The target is a DNA/RNA non-specific endonuclease from Gammaproteobacteria: MLLFSILFTGPPVNTGTHANPNIQPPGFITGAGSNRARGHLLGRQLGGSDDDVRNLVTIQQRPANTPVMSGIEGRIRKALEQGEIIDLNITPIYHGPSRIPAGITIKAEGSGGFFEHVTVLNPPGM

The starting design is a 92-residue minibinder: MSEILKLALEISKEENLDKLTDLIERISENIDYSDFDVSDIDFPYREVIYDDDDDGITYRIYRLRDYNILIVAYVYSEGDKKYLSIAIIRYR

Here is the predicted structure of the unmutated complex.
């Protein structure tokens, strides 16, 4: 299980253009109508890798990946662009032998008052 | 108070990862999408703020004012299929 604990002192450089379609995180199922996404633990907007399988998890494309996770990531990015220093912690939560996270906890605390502490649930049967 | 709201509150307070995993499993096993219209206000001093349809996603917001917690249930509908996510938001 990969945990992220990162202190940002400024906005990270954009890391990529597109998720690598040849990388399948554990539990990913391809196909139209599957509603599964290669979700980032550390978002692309925050410098997260598109190519590191340890940074990619299977989550529902909608609503969990977009707009729920992407919205949190965007708000963090905006706070960084406004000059805040941000302490970010991301914890995927697994149940039993599953390699698809049941939830993801994101905690971001900024030097200028920015605060996000959110657990996003990714229910079974995605 | 619905079981989902009670579990969400416990999740928001839990720091032990093993216990958090158990709580998430319980909420996931107990979700009934037909029961997710939660203008239900069974806590004293709680407030259902609103529901709103945004980009094909319906959501309901529960404000647990005494605990500084928002619980947001998002439902994405695509034809006859529905997909649920729950965000448990602690605020200051």
């Amino acid at each position: 299980m990969l945990l992220f604990s990162i202190l940002f002192t400024g906005p990270p450089v954009n890391t990529g253009t597109h998720a690598n379609p040849n990388i399948q995180p554990p539990g990913f199922i391809t196909g139209a109508g599957s509603n599964r996404a290669r979700g980032h633990l550390l978002g692309r907007q925050l410098g997260g890798s598109d190519d590191d399988v340890r940074n990619l998890v299977t989550i529902q494309q909608r609503p969990a990946n977009t707009p729920v996770m992407s919205g949190i990531e965007g708000r963090i990015r905006k706070a960084l662009e406004q000059g805040e220093i941000i302490d970010l912690n991301i914890t995927p939560i697994y149940h039993g032998p599953s390699r698809i996270p049941a939830g993801i906890t994101i905690k971001a605390e900024g030097s200028g008052g920015f605060f996000e502490h959110v657990t996003v649930l990714n229910p079974p049967g995605m | 108070m619905s079981e989902i709201l009670k579990l969400a509150l416990e999740i928001s307070k839990e720091e032990n990862l093993d216990k958090l995993t158990d709580l998430i499993e319980r909420i996931s096993e107990n979700i009934d999408y037909s029961d997710f219209d939660v203008s239900d206000i069974d806590f004293p001093y709680r407030e259902v703020i609103y529901d709103d349809d945004d980009d094909g996603i319906t959501y309901r917001i529960y404000r647990l004012r005494d605990y500084n917690i928002l619980i947001v249930a998002y439902v994405y509908s695509e034809g006859d299929k529905k997909y649920l996510s729950i965000a448990i938001i602690r605020y200051r």

The site centers on a target strand running from Phe115 to Leu121, which pairs with the binder's strand 3 through backbone hydrogen bonds. On one side, binder helix 2 lies against the target's Thr91, Ile93 and His95. On the other, the binder's sheet meets a target helix carrying Pro63, Ala64, Pro67 and Val68.

All structures and binding outcomes here are computed, not measured. Each variant is built on and compared with the template, the best design so far.

## Variant 1

I57M+Y83K+L84V changes Ile57, which rests on target Pro67, Tyr83, which touches target Asn35, and Leu84, whose backbone bonds to target Gln60. Applied to the template, the set is predicted to strongly disfavor binding. No reliable complex emerges, and the changes cannot be judged separately.

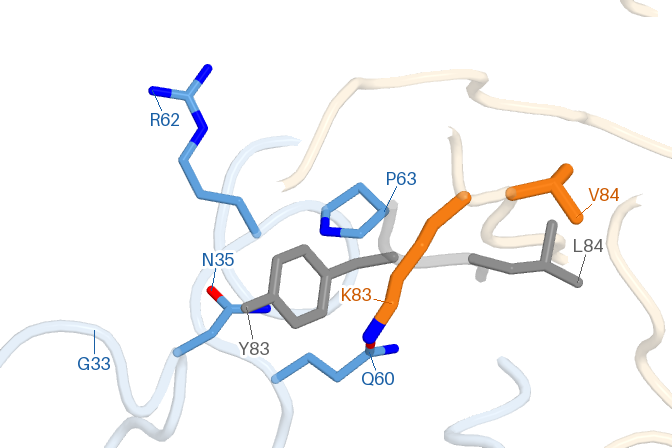
Y83K+L84V overlaid on the earlier pose near target Asn35 and Gln60, with old side chains gray, new ones orange and target residues blue. The close-ups each come from a single predicted structure, whose polar contacts are dashed; the description keeps to bonds found in a majority of the models.

## Variant 2

A87I enlarges a strand 3 alanine that just grazes target Val68, Val118 and Thr119. The variant loses much of its predicted affinity and has no convincing docked position. There is probably too little room for a branched side chain beside the paired strands.

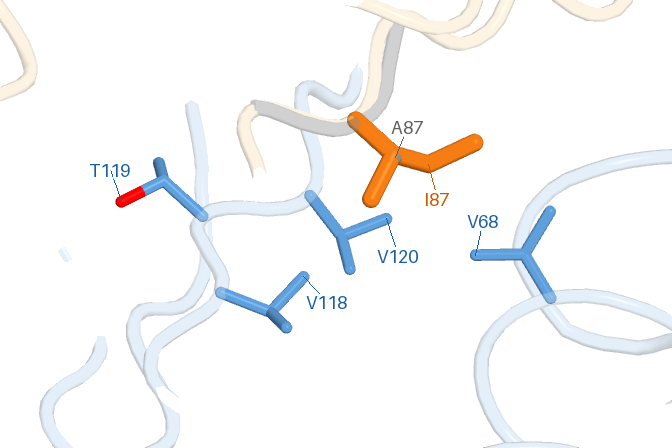
A87I beside target Val68, Val118, Thr119 and Val120.

## Variant 3

E25S+Y74W replaces Glu25, hydrogen-bonded to target His95, and Tyr74, which lies against target Pro63 and Val68. Predicted affinity turns out far lower, with no dependable pose. The larger indole may crowd the target helix, although serine could also contribute.

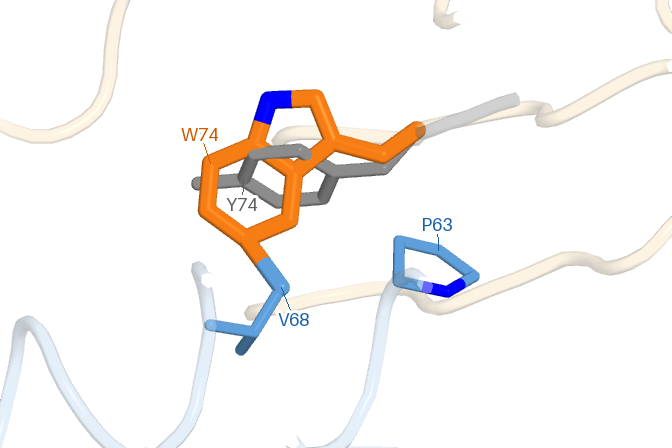
Y74W near target Pro63 and Val68.

## Variant 4

L17V+E25L+I88K alters Leu17, on target Thr91, Glu25, on target His95, and Ile88, which pairs with the backbone of target Thr119 and touches Leu121. Against the template, modelled affinity is much lower, and the pose is uncertain. A charge beside that leucine is one plausible cause.

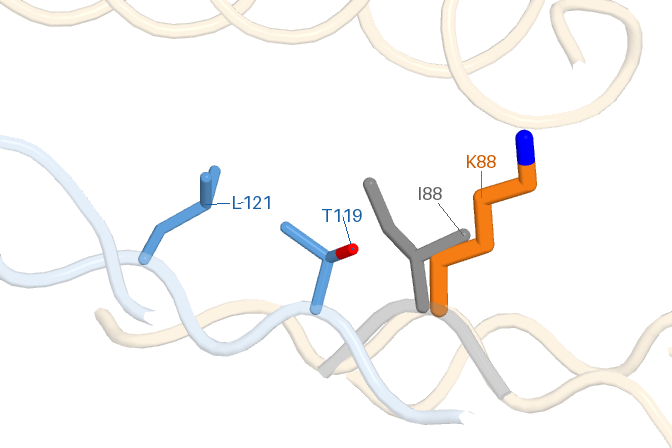
I88K near target Thr119 and Leu121.

## Variant 5

In S85R+Y91N, the original Ser85 sits against target Pro63 and Ala64 and hydrogen-bonds to the backbone of target Leu121, while Tyr91 only brushes target Phe115. The pair is predicted to disfavor binding heavily, leaving no credible complex. Arginine may be too long for the serine's niche, but it is not tested alone.

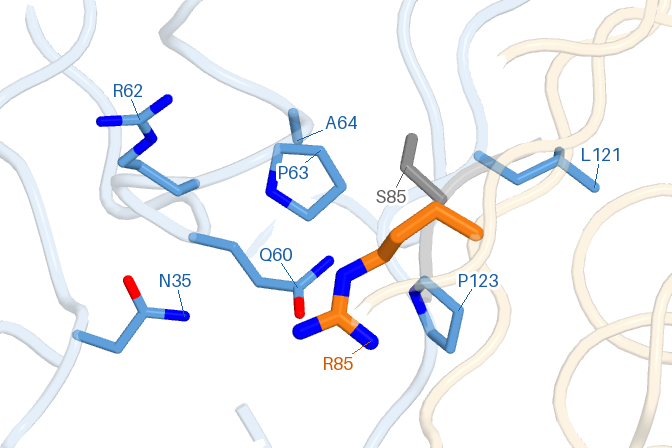
S85R overlaid on the earlier pose near target Pro63, Ala64 and Leu121.

## Variant 6

I86D+A87G replaces Ile86, which meets target Leu121 through both backbone and side chain, and the lightly touching Ala87. This variant loses a great deal of computed affinity and docks unreliably. Aspartate and glycine are both poor strand formers, so the pairing edge may be destabilized.

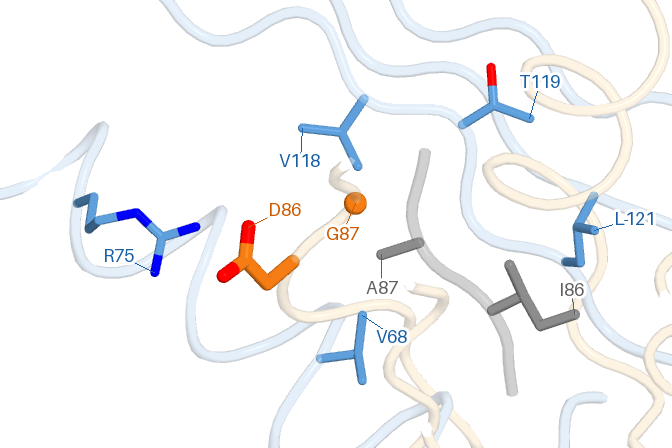
I86D+A87G overlaid on the earlier pose near target Val68, Val118, Thr119 and Leu121.

## Variant 7

S85F puts a ring in place of the serine nestled among target Pro63, Ala64 and Leu121. Predicted affinity turns out far lower, without a trustworthy pose. Phenylalanine has no hydroxyl for hydrogen bonding and, like arginine, is probably too large here.

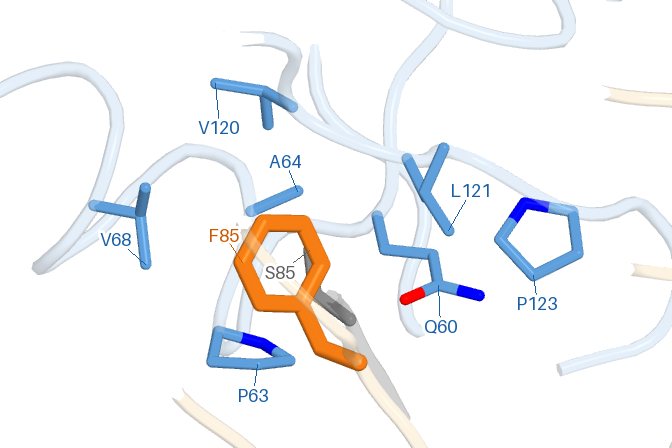
S85F among target Pro63, Ala64, Val120 and Leu121.

## Variant 8

E25A trims the helix 2 glutamate that hydrogen-bonds to target His95. Relative to the template, predicted affinity is higher, and this becomes the new template. Ala25 still touches the histidine, but that bond is gone, as is one from binder Thr21 to the backbone of target Tyr94. The contacts do not explain the gain, though alanine may stabilize the helix.

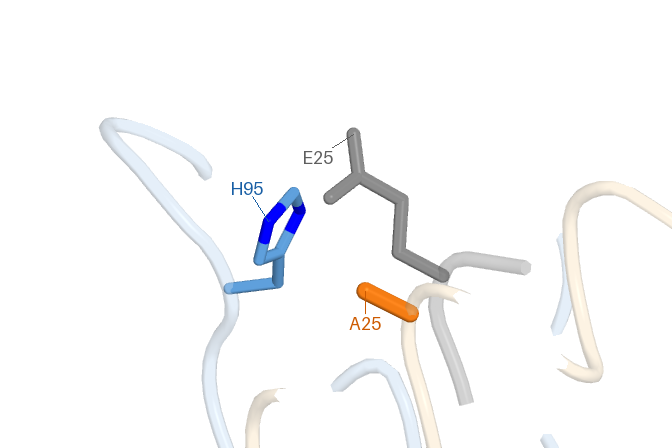
E25A beside target His95.

## Variant 9

L20Y+Y33F changes Leu20 of helix 2, against target Ile93, and the loop residue Tyr33, against target Met126. Together they are predicted to disfavor binding. Neither new residue keeps a steady contact, and binder Ile11, Ile24 and Ile27 lose touch with target Thr119, Ala102 and Leu121, respectively. The helical face seems to have shifted, perhaps to accommodate Tyr20.

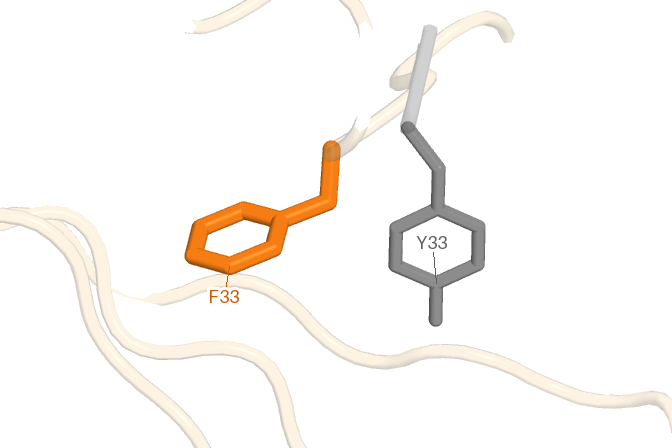
Y33F with the old binder overlaid on the new pose and no target residue close enough to draw.

## Variant 10

T21G+Y74N shrinks Thr21, which contacts target Ile93 and His95, and Tyr74, which covers target Pro63, Pro67 and Val68. The variant gains predicted affinity and takes over as template. Gly21 hardly reaches the target, while Asn74 retains Pro63 and Val68. Binder Asp22 now hydrogen-bonds to target His95 and binder Tyr83 reaches target Met126, though binder Ile27 leaves target Leu121. Less bulk may let the binder settle better, but either change could be responsible.

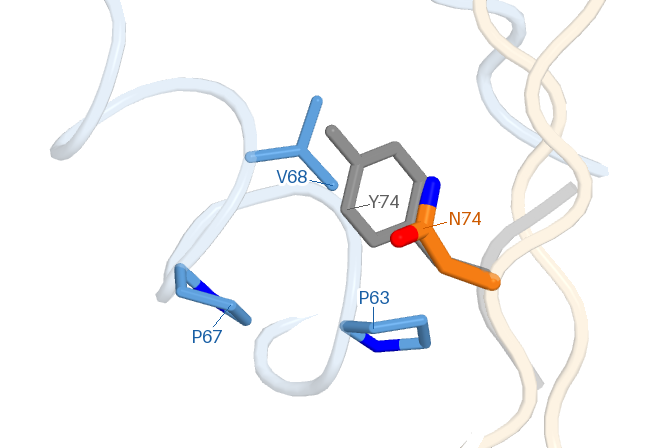
Y74N against target Pro63, Pro67 and Val68.

## Variant 11

L17K swaps the leucine on target Thr91 for a charged residue. Computed affinity turns out lower. Lys17 finds no stable partner, and binder Tyr33 and Tyr83 lose target Pro124 and Met126, although binder Ile27 regains target Leu121. This spot appears to prefer a nonpolar side chain.

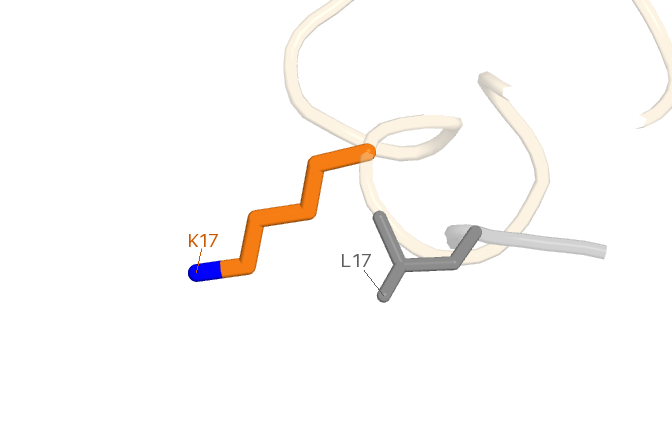
L17K with the old binder overlaid on the new pose and no target residue close enough to draw.

## Variant 12

R92Y replaces the terminal arginine, which lies on target Phe115 and in the starting design forms a salt bridge with target Glu109. Predicted affinity is far below the template's, with no well-defined complex. Tyrosine cannot supply the positive charge that likely suits both the ring and the carboxylate.

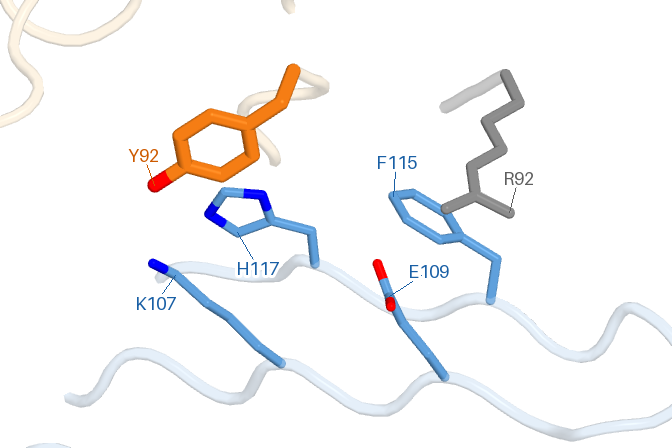
R92Y overlaid on the earlier pose near target Glu109 and Phe115.

## Variant 13

L17F+V48I+S85T changes Leu17, on target Thr91, Val48, a loop residue without steady target contact, and Ser85, among target Pro63, Ala64 and Leu121. The combination is predicted to favor binding and is carried forward as the template. Phe17 spreads across target Met1, Thr91 and Ile93. Thr85 keeps the serine's contacts, including the hydrogen bond, and adds target Pro123, while Ile48 stays out of the interface. Extra nonpolar packing probably helps, though no change is isolated.

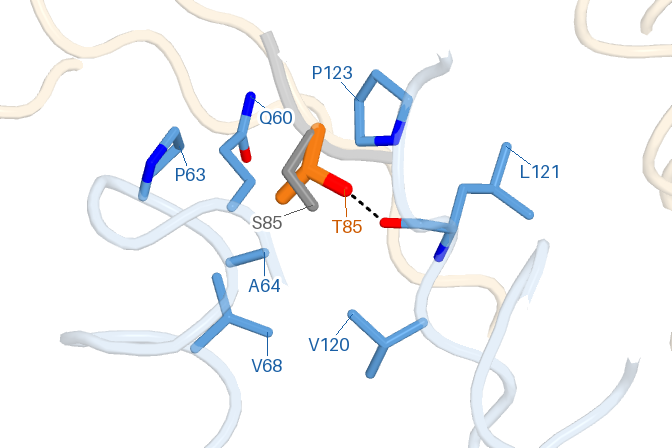
S85T among target Pro63, Ala64, Leu121 and Pro123.

## Variant 14

F17K+A87I removes the ring on target Met1, Thr91 and Ile93 and enlarges the alanine skimming target Val68 and Val118 to Val120. The variant loses substantial predicted affinity. Ile87 presses on Val68, Lys17 has no lasting contact, and binder Ile11, Tyr33 and Thr85 lose target Thr119, Pro124 and Pro123, respectively. Each new residue was unfavorable alone earlier, so both may contribute.

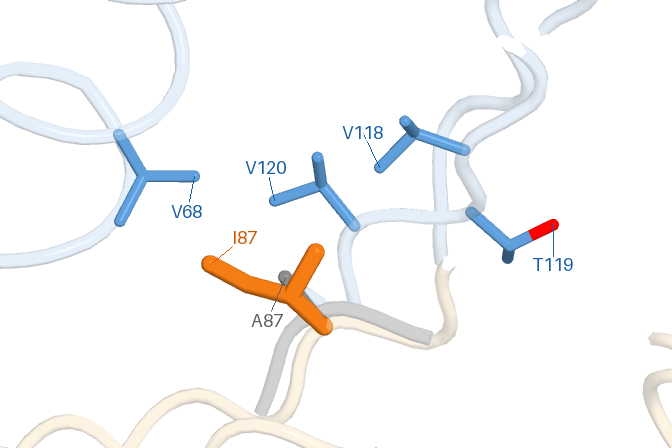
A87I near target Val68 and Val118 to Val120.

## Variant 15

F17K+S28Q+A87I repeats those changes and also replaces Ser28, a helix 2 residue with no regular target partner. Modelled affinity again turns out far lower. Gln28 only grazes target Leu121 to Pro123, and Lys17 remains unengaged. Ile87 meets target Val68 while binder Asn74 loses it, and binder Ile11 leaves target Thr119. Glutamine evidently cannot compensate.

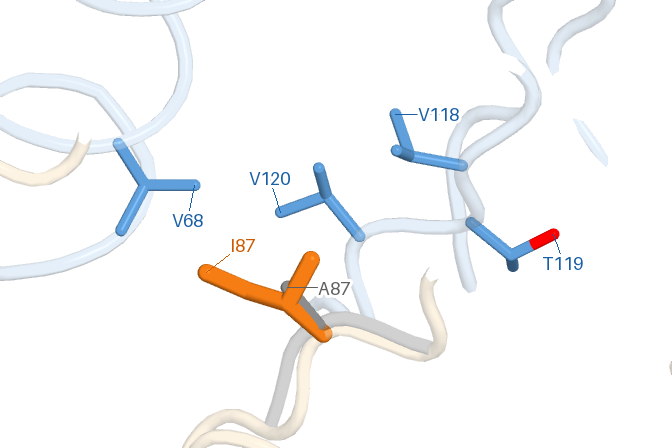
A87I with target Val68, Val118, Thr119 and Val120.

## Variant 16

G21A+I86L adds a methyl to Gly21, which lies close to target Ile93 through His95, and reshapes Ile86, on target Leu121. Compared with the template, predicted affinity is lower. Leu86 preserves the isoleucine's contacts. Ala21 now touches target His95, and binder Asp22 loses its hydrogen bond there, perhaps nudged away by the methyl. Binder Leu84 also loses its bond to target Gln60, and the binder's Tyr33 and Tyr83 rearrange along the target's tail.

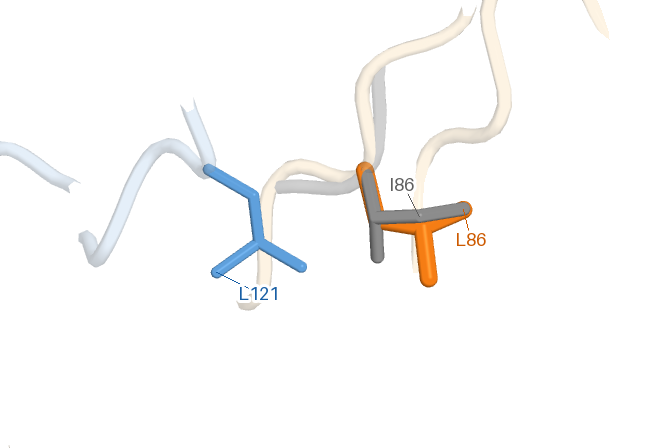
I86L beside target Leu121.

## Variant 17

A87I is tried alone on the present template, where Ala87 lightly touches target Val68 and Val118 to Val120. It is predicted to disfavor binding strongly. Ile87 gains Val68, but binder Asn74 loses it, and binder Tyr33 and Thr85 come off target Pro124 and Pro123. The isoleucine probably acts as a wedge, which fits every variant containing it.

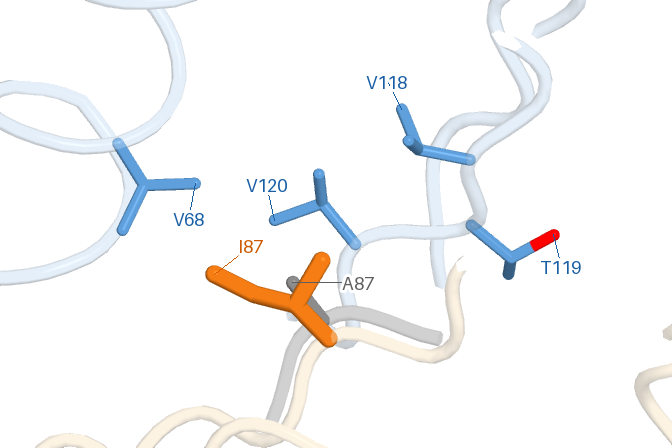
A87I facing target Val68 and Val118 to Val120.

## Variant 18

Y91W enlarges the strand 3 tyrosine that brushes target Phe115. The variant loses predicted affinity. Trp91 makes no persistent target contact, and so small a difference in contacts does little to explain the loss.

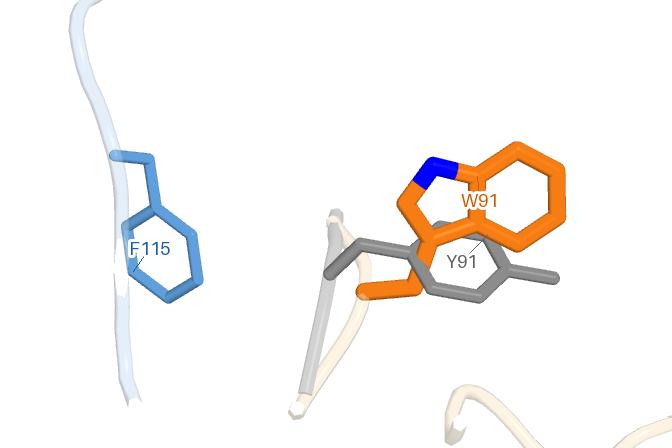
Y91W near target Phe115.

## What the target wants

The best design is variant 13, which accumulates L17F+T21G+E25A+V48I+Y74N+S85T. It has a confidently modelled interface and is predicted to bind far better than the starting design.

Its sequence is: MSEILKLALEISKEENFDKLGDLIARISENIDYSDFDVSDIDFPYREIIYDDDDDGITYRIYRLRDYNILIVANVYSEGDKKYLTIAIIRYR

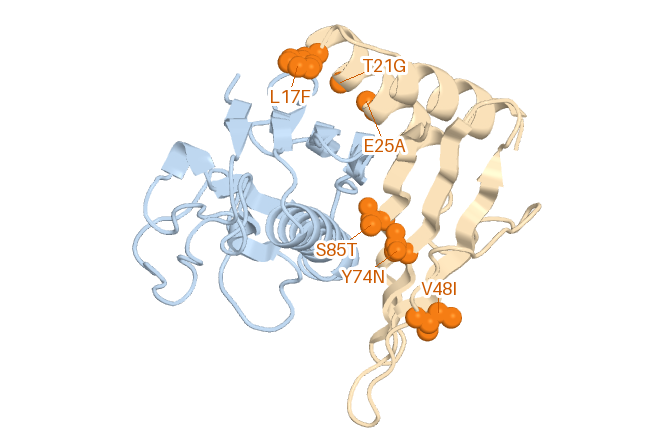
The final complex, with the target pale blue, the binder pale orange and side chains that differ from the start as orange spheres.

The predictions favor an intact strand 3, with binder Ile86, Ile88 and Arg90 pairing with the backbone of target Leu121, Thr119 and His117. Along it, they favor a small hydroxyl-bearing residue at 85, alanine at 87, tyrosine over tryptophan at 91, and arginine at 92 beside target Glu109 and Phe115. Bulk at 85 or 87 is best avoided. So, probably, is charge at 86 or 88, although that was tried only in combinations.

On helix 2, the predictions favor nonpolar residues at 17, 20 and 24 over the target surface from Thr91 and Ile93 to Leu121, with phenylalanine fitting at 17 and lysine disfavored. Facing target His95, the best arrangement has small residues at 21 and 25, with Asp22 supplying the hydrogen bond. Against the target helix, a compact asparagine suffices at 74, alongside binder Ile57 and Tyr76. Overall, the models favor added bulk only where there seems to be room, and small side chains where the two proteins come closest.